Mutating a minibinder against a Lactobacillus ImmA/IrrE metallo-endopeptidase

The target was an ImmA/IrrE family metallo-endopeptidase from Lactobacillus, or possibly one domain of it. The site comprised an exposed β-strand and its neighbouring strands, helices and loops.

Target sequence: MSNLIAWLYNYAFKHKIGVLQIFTKPEYSSLSDKSKQLIIININWKNKKELPFIIGHEIGHILAGEPGLSNYCGTPLTPNERRADLFSLNLIFNYASKQYDCFDEPIQFIEQYGIPYRMLADTVNLYKRNSQLVF

Starting binder, 91 residues: NEEEPIIIVMEKDENGILSITINHEGEIRAKLQLNADLPKETILEIFKEFIRQFYRFYRDEFDEDDDDEDDEEFEKLLEELVEQLEEFLDQ

Computed backbone of the complex, before any changes:
């Protein structure tokens, strides 16, 4: 288990969120269940480099107070899915900042931490905000 | 029913994290981790969901027949596992 994944799981535990890791078919998406304060992570996901982002995404669903069952794939995109993506991006960016991993370009951050490329524009905006604040 | 046993390990570490691991054929198939400070009733409810999700995943992968006898055997197993967890938590 990578240091980032361990950090994310400890973040979940601090928020009273349980973690269920399951080894199943690579096409089965991870889930969150707010009623049980539980995230369900398919550790055999087809793109394993995405696992940290997926974990943060599912945590985001729980912490946003979204009712019912949510899943990562196989459902239409919603504002809730967008919020969960942004939550995960910001959470992993905070981890990277604590590690003093300051990459010159957003694409380097994305590739290092397994962030989906759909988040590139959001990462550029995050870099702009932090560059202005740091200076 | 299976040639290799399914082994379930229940542990609580020094940080108060309860871990429940399902092993089959020398492989970890599923692992539930949660804060042991949660109310016992909440832990048992989460555990039931854990075992039900595990059963659904393995039923879909290995047994394409939706046999009512398999579901009844599962419910008996689930009752036994809940009793074992409850005993573990009472230690």
């Amino acid at each position: 288990m990578s240091n980032l994944i361990a950090w994310l799981y400890n973040y979940a535990f601090k928020h009273k969120i349980g973690v269920l890791q399951i080894f199943t078919k690579p096409e089965y998406s991870s889930l969150s269940d707010k009623s049980k304060q539980l995230i369900i992570i398919n550790i055999n996901w087809k793109n394993k480099k995405e696992l940290p982002f997926i974990i943060g995404h599912e945590i985001g669903h729980i912490l946003a107070g979204e009712p019912g069952l949510s899943n990562y794939c196989g459902t239409p995109l919603t504002p809730n899915e967008r919020r969960a993506d942004l939550f995960s991006l910001n959470l992993i960016f905070n981890y990277a900042s604590k590690q003093y991993d300051c990459f010159d370009e957003p694409i380097q951050f994305i590739e290092q931490y397994g962030i989906p490329y759909r988040m590139l524009a959001d990462t550029v905006n995050l870099y702009k905000r932090n560059s202005q604040l740091v200076f | 029913n299976e040639e290799e046993p399914i082994i379930i390990v229940m542990e609580k570490d020094e940080n108060g994290i309860l871990s429940i691991t399902i092993n089959h054929e020398g492989e970890i198939r599923a692992k539930l981790q949660l804060n042991a400070d949660l109310p016992k009733e909440t832990i048992l409810e989460i555990f039931k969901e854990f075992i039900r999700q595990f059963y659904r995943f393995y039923r879909d992968e290995f047994d394409e027949d939706d046999d009512d006898e398999d579901d009844e055997e599962f419910e008996k197993l689930l009752e036994e596992l809940v009793e074992q967890l409850e005993e573990f938590l009472d230690q």

The binder's third strand initially paired with the target backbone at Val19, Gln21 and Phe23, while its first helix lay against target Leu20, Ile22 and Leu38. None of these binders was made or assayed, so structures and outcomes alike were predictions. All mutations were in the binder, and each mutant was compared with the parent sequence, the best design up to that point.

1. In p.Asn35Met + p.Leu38Ala, the original asparagine had grazed target Phe13 and Lys16, and the leucine the same lysine. The mutant ranked worse. It could not be placed reliably on the target, leaving the cause unclear.

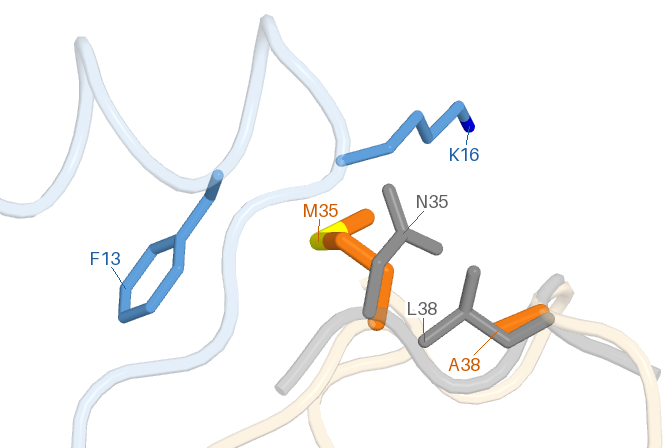
Mutations p.Asn35Met + p.Leu38Ala overlaid on the parent pose, with old side chains gray, new ones orange, and target Phe13 and Lys16 blue. Each close-up shows one of several predicted models, with close polar atoms joined by dashes; the text goes by what most predictions agree on, which may be fewer bonds.

2. The mutations p.Asn35Gly + p.Glu49Ser + p.Glu61Ile replaced that asparagine and two helix glutamates, Glu49 near the like-charged target Asp33 and Glu61 brushing target Lys25. Predicted affinity fell. No dependable complex emerged, and any relief of repulsion was apparently outweighed.

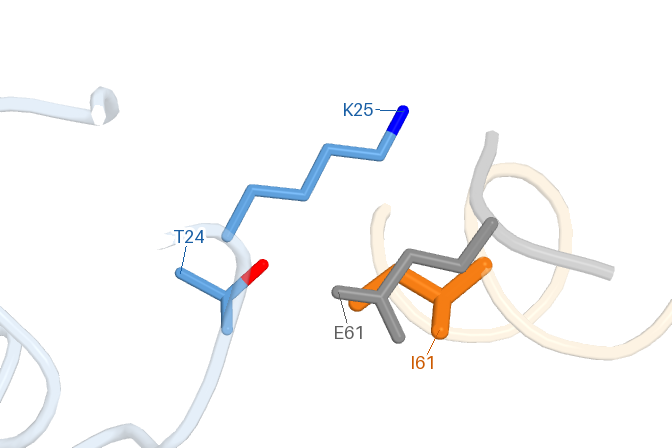
Mutation p.Glu61Ile beside target Thr24 and Lys25.

3. In the first helix, p.Glu45Asp + p.Ile46Val shortened a glutamate that just reached target Lys36 and an isoleucine resting on target Leu38. This mutant ranked better and became the parent sequence. Asp45 formed a salt bridge with the lysine while Val46 kept the leucine contact, suggesting that the shorter pair fitted more comfortably.

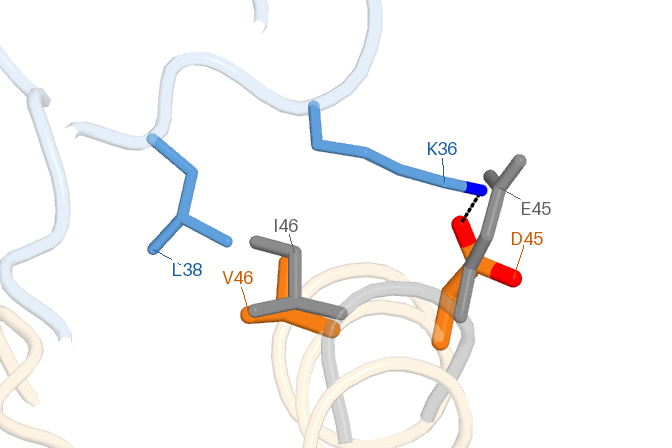
Mutations p.Glu45Asp + p.Ile46Val with target Lys36 and Leu38.

4. Before p.Arg29Tyr + p.Phe57His, the arginine had shared a backbone hydrogen bond with target Phe23, and the phenylalanine had skimmed target Thr24 and Tyr28. Predicted affinity fell sharply. With no credible binding mode, neither mutation could be singled out.

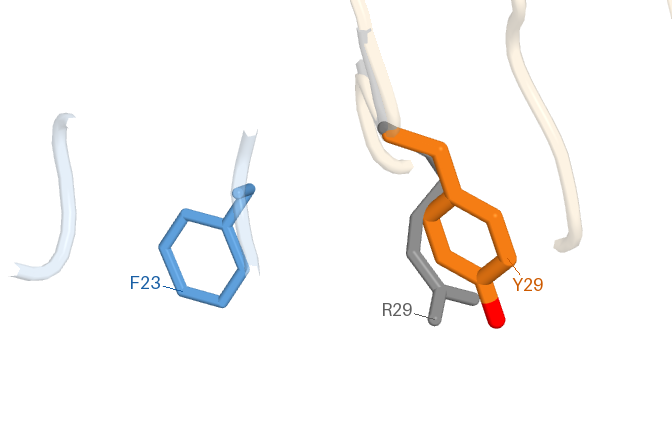
Mutation p.Arg29Tyr next to target Phe23.

5. The pair p.Asn35Tyr + p.Leu38Phe put aromatic rings where the asparagine had lightly touched target Phe13 and the leucine had leaned on target Lys16. It ranked far worse. The complex was uncertain, perhaps because the rings crowded this end of the site.

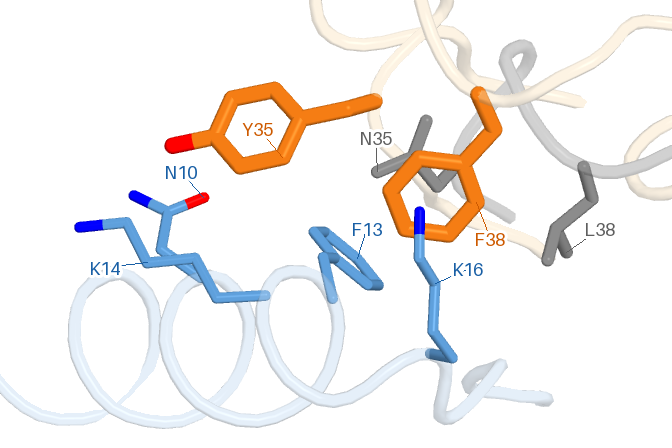
Mutations p.Asn35Tyr + p.Leu38Phe among target Asn10, Phe13, Lys14 and Lys16.

6. With p.Arg29Met + p.Phe57Glu, the changes again fell on the arginine paired with target Phe23 and the ring bordering target Thr24 and Tyr28. They were expected to reduce affinity greatly. No reliable placement was found; the shift toward negative charge may have contributed in an already acidic binder.

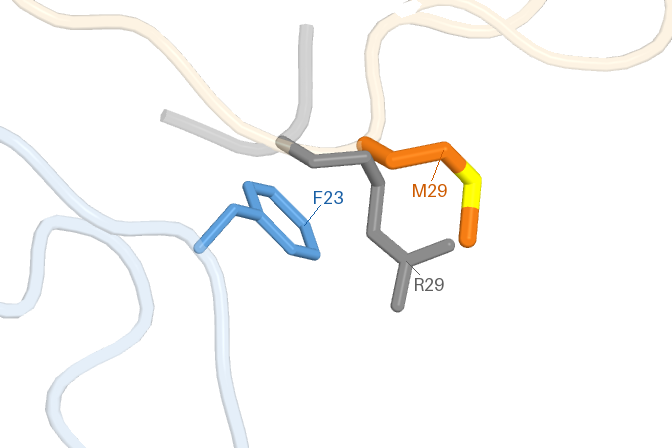
Mutation p.Arg29Met alongside target Phe23.

7. In p.Leu34Met + p.Leu38Phe, the first leucine had grazed target Phe13 and Gly18, and the second had lain against target Lys16. The mutant ranked far worse and lacked a trustworthy pose. Binder Phe38, shared with mutant 5, was a suspect, though never examined alone.

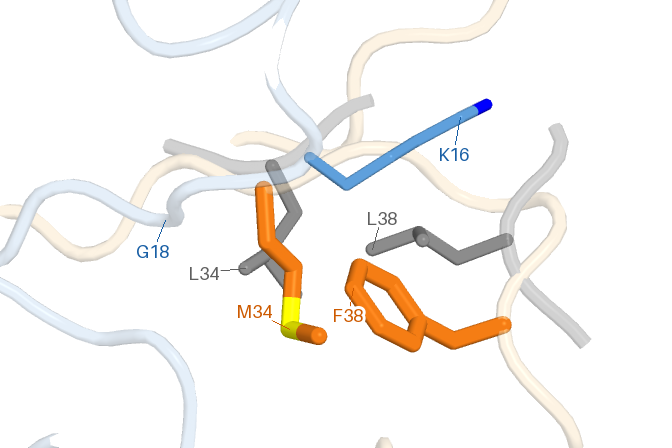
Mutations p.Leu34Met + p.Leu38Phe near target Lys16 and Gly18.

8. Midway along the pairing strand, p.Lys31Leu + p.Leu32Ile altered a lysine whose backbone bonded to target Gln21 and a leucine seated on target Leu20. Predicted affinity fell steeply, and the binder's position became uncertain. A β-branched residue at position 32 may have fitted poorly against the target leucine.

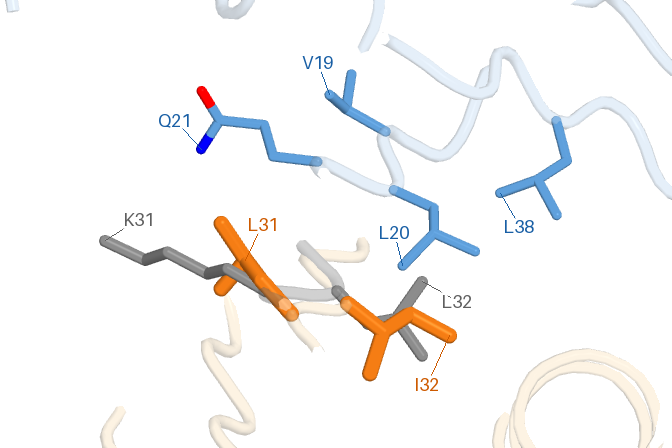
Mutations p.Lys31Leu + p.Leu32Ile overlaid on the parent pose, with target Val19, Leu20, Gln21 and Leu38.

9. The mutations p.Ile17Leu + p.Arg29Tyr changed an isoleucine lying on target Phe13 and the backbone partner of target Phe23. The result ranked far worse, with no convincing complex. Loss of Arg29, shared with mutants 4 and 6, seemed the likelier cause.

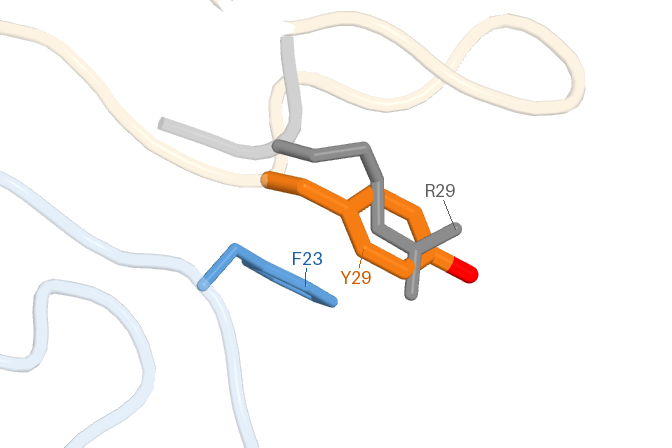
Mutation p.Arg29Tyr with target Phe23.

10. In p.Lys31Ile + p.Phe50Thr + p.Phe57Ile, the lysine had paired with target Gln21, Phe50 had covered target Leu20, and Phe57 had skimmed target Thr24 and Tyr28. Predicted affinity rose, and all three were carried forward. Ile31 kept the backbone bond and, along with binder Ile28, now met target Phe23. Thr50 still touched target Leu20, while Ile57 had no persistent contact. Aliphatic cover for the target's aromatic ring plausibly helped, although the credit belonged to the set.

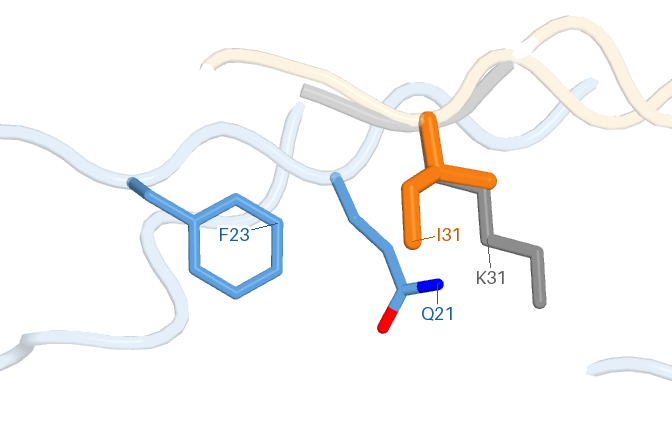
Mutation p.Lys31Ile beside target Gln21 and Phe23.

11. The pair p.Asn35Arg + p.Arg56Ile replaced an asparagine by then hydrogen-bonded to the backbone of target Phe13 and an arginine without lasting target contact. It was expected to enhance affinity and entered the parent sequence. Arg35 lay against target Phe13 and Lys16, whereas Ile56 stayed clear. The arginine's long aliphatic stem probably covered surface that asparagine could not.

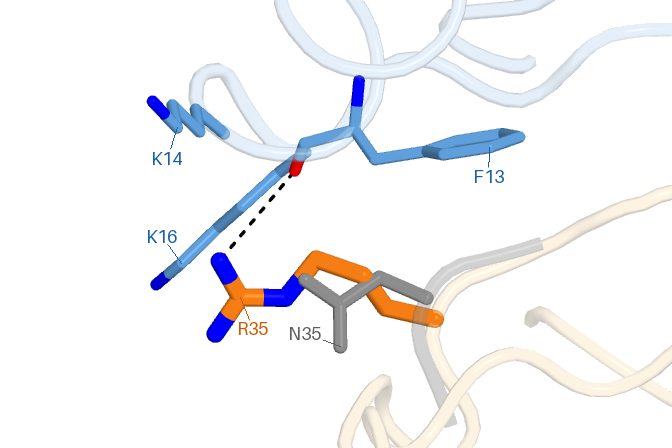
Mutation p.Asn35Arg with target Phe13, Lys14 and Lys16.

12. Along the strand, p.Arg29Tyr + p.Ile31Lys + p.Leu34Thr changed the backbone partner of target Phe23, the isoleucine on its ring, and a leucine grazing target Gly18. This mutant ranked far worse. Tyr29 and Lys31 retained their backbone bonds and Thr34 made only glancing contacts, but binder positions 28 and 31 both left the ring. Strand pairing alone was apparently insufficient.

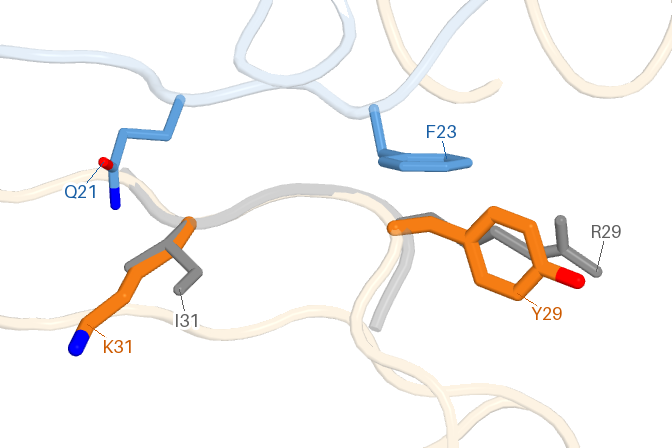
Mutations p.Arg29Tyr + p.Ile31Lys near target Gln21 and Phe23.

13. In p.Arg29Met + p.Gln33Val, the old residues had paired with target Phe23 and Val19 respectively, the glutamine also touching target Phe13. Predicted affinity fell heavily. Val33 kept its backbone bond and nestled among target Tyr9, Phe13, Val19 and Gln21, but Met29 lost its bond and the binder shifted. New contacts with target Met1, Ala6 and Lys36 seemingly did not compensate for binder Ile17 leaving target Phe13, or binder Arg35 and Leu38 leaving target Lys16.

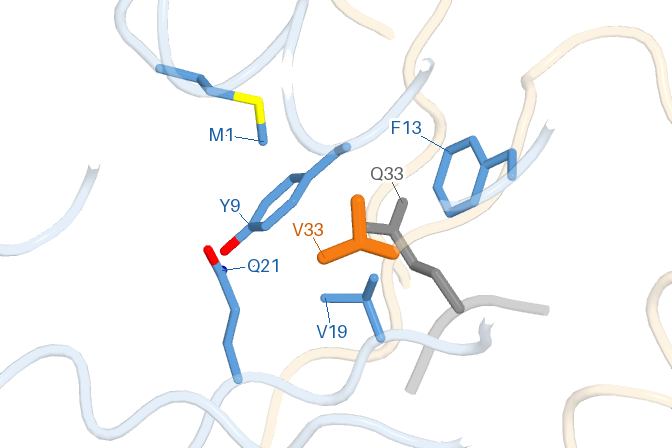
Mutation p.Gln33Val among target Met1, Tyr9, Phe13, Val19 and Gln21.

14. The set p.Arg29Gln + p.Leu32Ile + p.Thr50Asn altered the partner of target Phe23 and two residues resting on target Leu20. It ranked far worse and gave no dependable pose. Poorer packing around that leucine, loss of the arginine, or both could have been responsible.

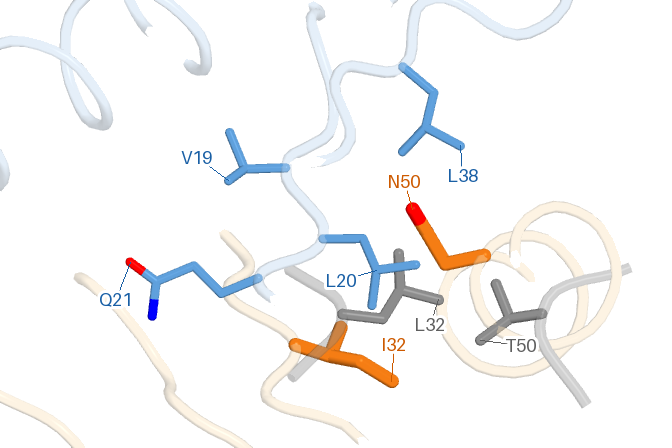
Mutations p.Leu32Ile + p.Thr50Asn with target Val19, Leu20, Gln21 and Leu38.

15. With p.Pro5Gly + p.Arg35Asn, the binder gave up a loop proline off the interface and the arginine spanning target Phe13 and Lys16. This was expected to reduce affinity. Asn35 regained its bond to the target Phe13 backbone, consistent with arginine's packing being worth more, although glycine's flexibility may also have mattered.

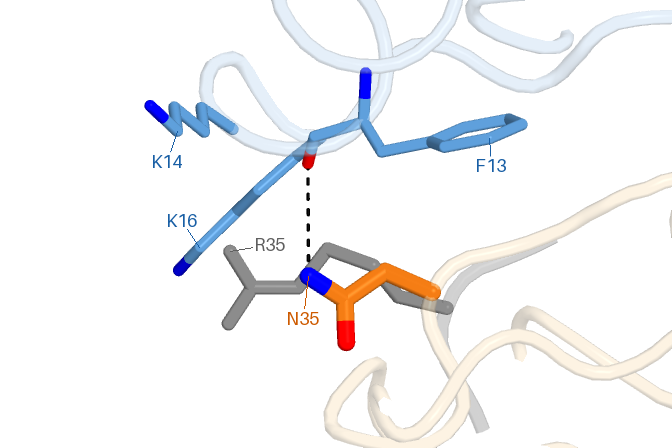
Mutation p.Arg35Asn beside target Phe13, Lys14 and Lys16.

16. The mutations p.Arg29His + p.Leu32Glu replaced the arginine paired with target Phe23 and the leucine on target Leu20. Predicted affinity fell markedly, with no reliable complex. Burying a carboxylate against leucine would probably have been costly, on top of any penalty for losing Arg29.

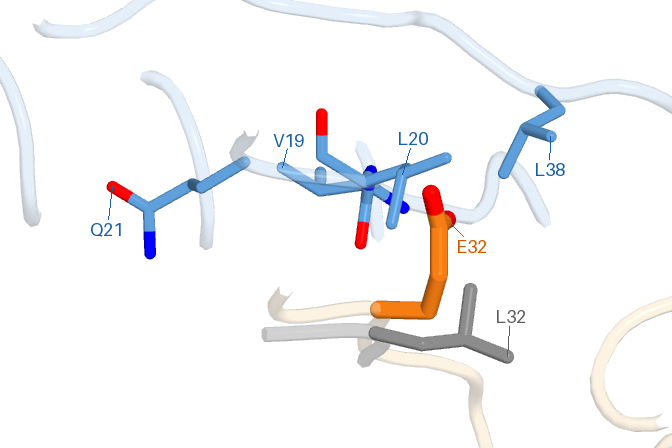
Mutation p.Leu32Glu overlaid on the parent pose, with target Val19, Leu20, Gln21 and Leu38.

17. Neither residue replaced in p.Tyr55Arg + p.Asp65Lys had touched the target consistently. The mutant ranked better and became the parent sequence. The new side chains also stayed off the interface, but binder Asp60 gained a salt bridge to target Lys25. The effect was presumably indirect, through local charge or helix positioning.

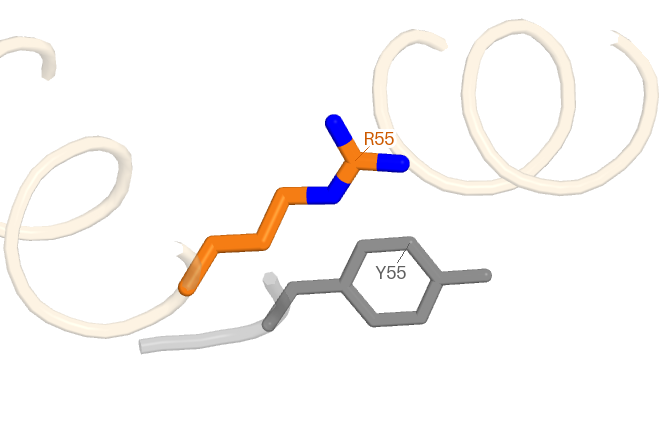
Mutation p.Tyr55Arg, with no target residue near enough to draw.

18. In p.Arg29Lys + p.Leu81Ala, the arginine had paired with target Phe23, while the second-helix leucine had no regular target contact. The ranking was essentially unchanged, and the parent sequence stayed. Lys29 preserved the backbone bond and binder Gln53 reached target Leu20, but the bonds from binder Asp60 to target Lys25 and binder Glu61 to target Thr24 disappeared. A long, positive side chain seemed sufficient at position 29, for reasons the contacts did not reveal.

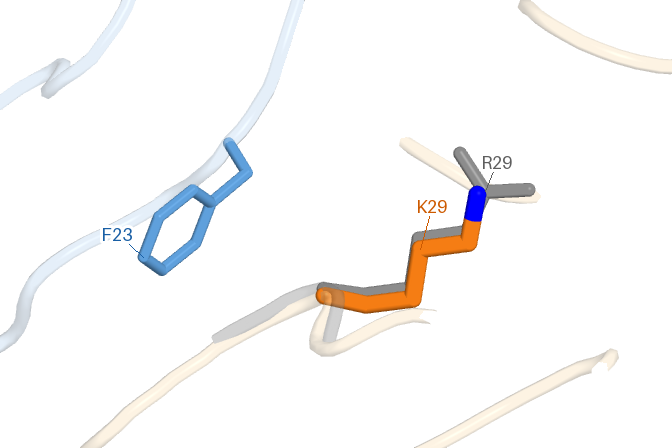
Mutation p.Arg29Lys next to target Phe23.

19. The pair p.Ile17Leu + p.Glu49Lys changed the isoleucine on target Phe13 and the glutamate lying against target Lys36 near target Asp33. Predicted affinity held about level, and neither mutation was kept. Leu17 maintained the ring contact, and Lys49 formed a salt bridge with the aspartate. Its closeness to the positive target Lys36 may have cancelled that gain.

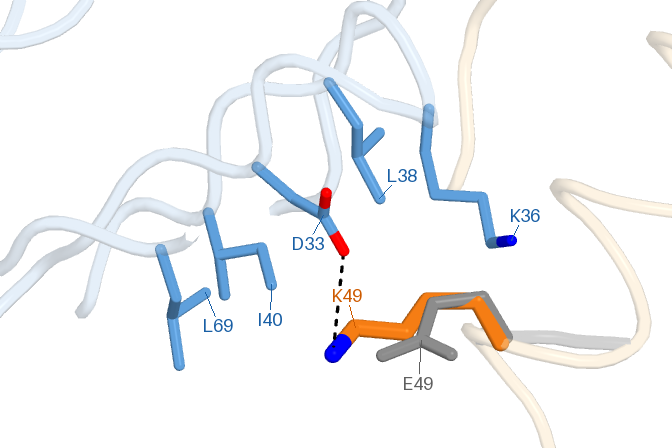
Mutation p.Glu49Lys among target Asp33, Lys36, Leu38, Ile40 and Leu69.

The best design was mutant 17, which also inherited the mutations of mutants 3, 10 and 11. It ranked far better than the start, and its interface was predicted with confidence.

Final sequence: NEEEPIIIVMEKDENGILSITINHEGEIRAILQLRADLPKETILDVFKETIRQFRIIYRDEFDEKDDDEDDEEFEKLLEELVEQLEEFLDQ

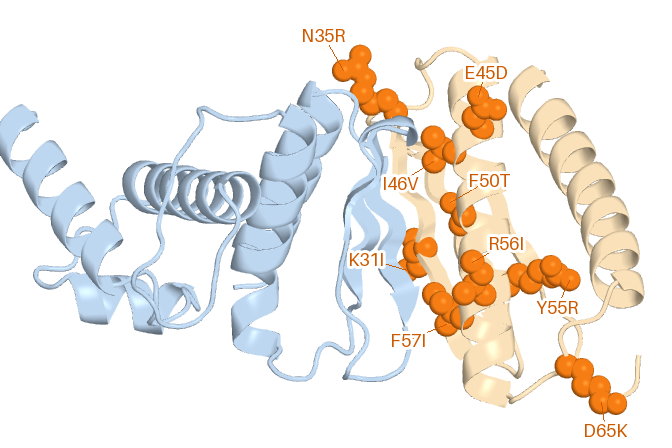
The final complex, with the target pale blue, the binder pale orange, and side chains differing from the start as orange spheres.

The predictions favored a binder strand paired through positions 29, 31 and 33 with target Phe23, Gln21 and Val19, surrounded by largely nonpolar packing. Binder Ile28 and Ile31 covered target Phe23, and binder Leu32 and Thr50 covered target Leu20. Around target Phe13 and Lys16, the preferred binder had isoleucine or leucine at 17, glutamine at 33, arginine at 35 and leucine at 38. On its helix, modestly sized Val46 and Ile57 met target Leu38 and Ile22, while acidic Asp60 and Glu61 engaged the target loop bearing Thr24, Lys25 and Tyr28.

The predictions disfavored mutants with anything but arginine or lysine among the residues tried at binder position 29, with isoleucine or glutamate at 32, or with phenylalanine at 38, as well as one that gained contacts by shifting the pose. Because mutations always came in groups, each preference remained an inference.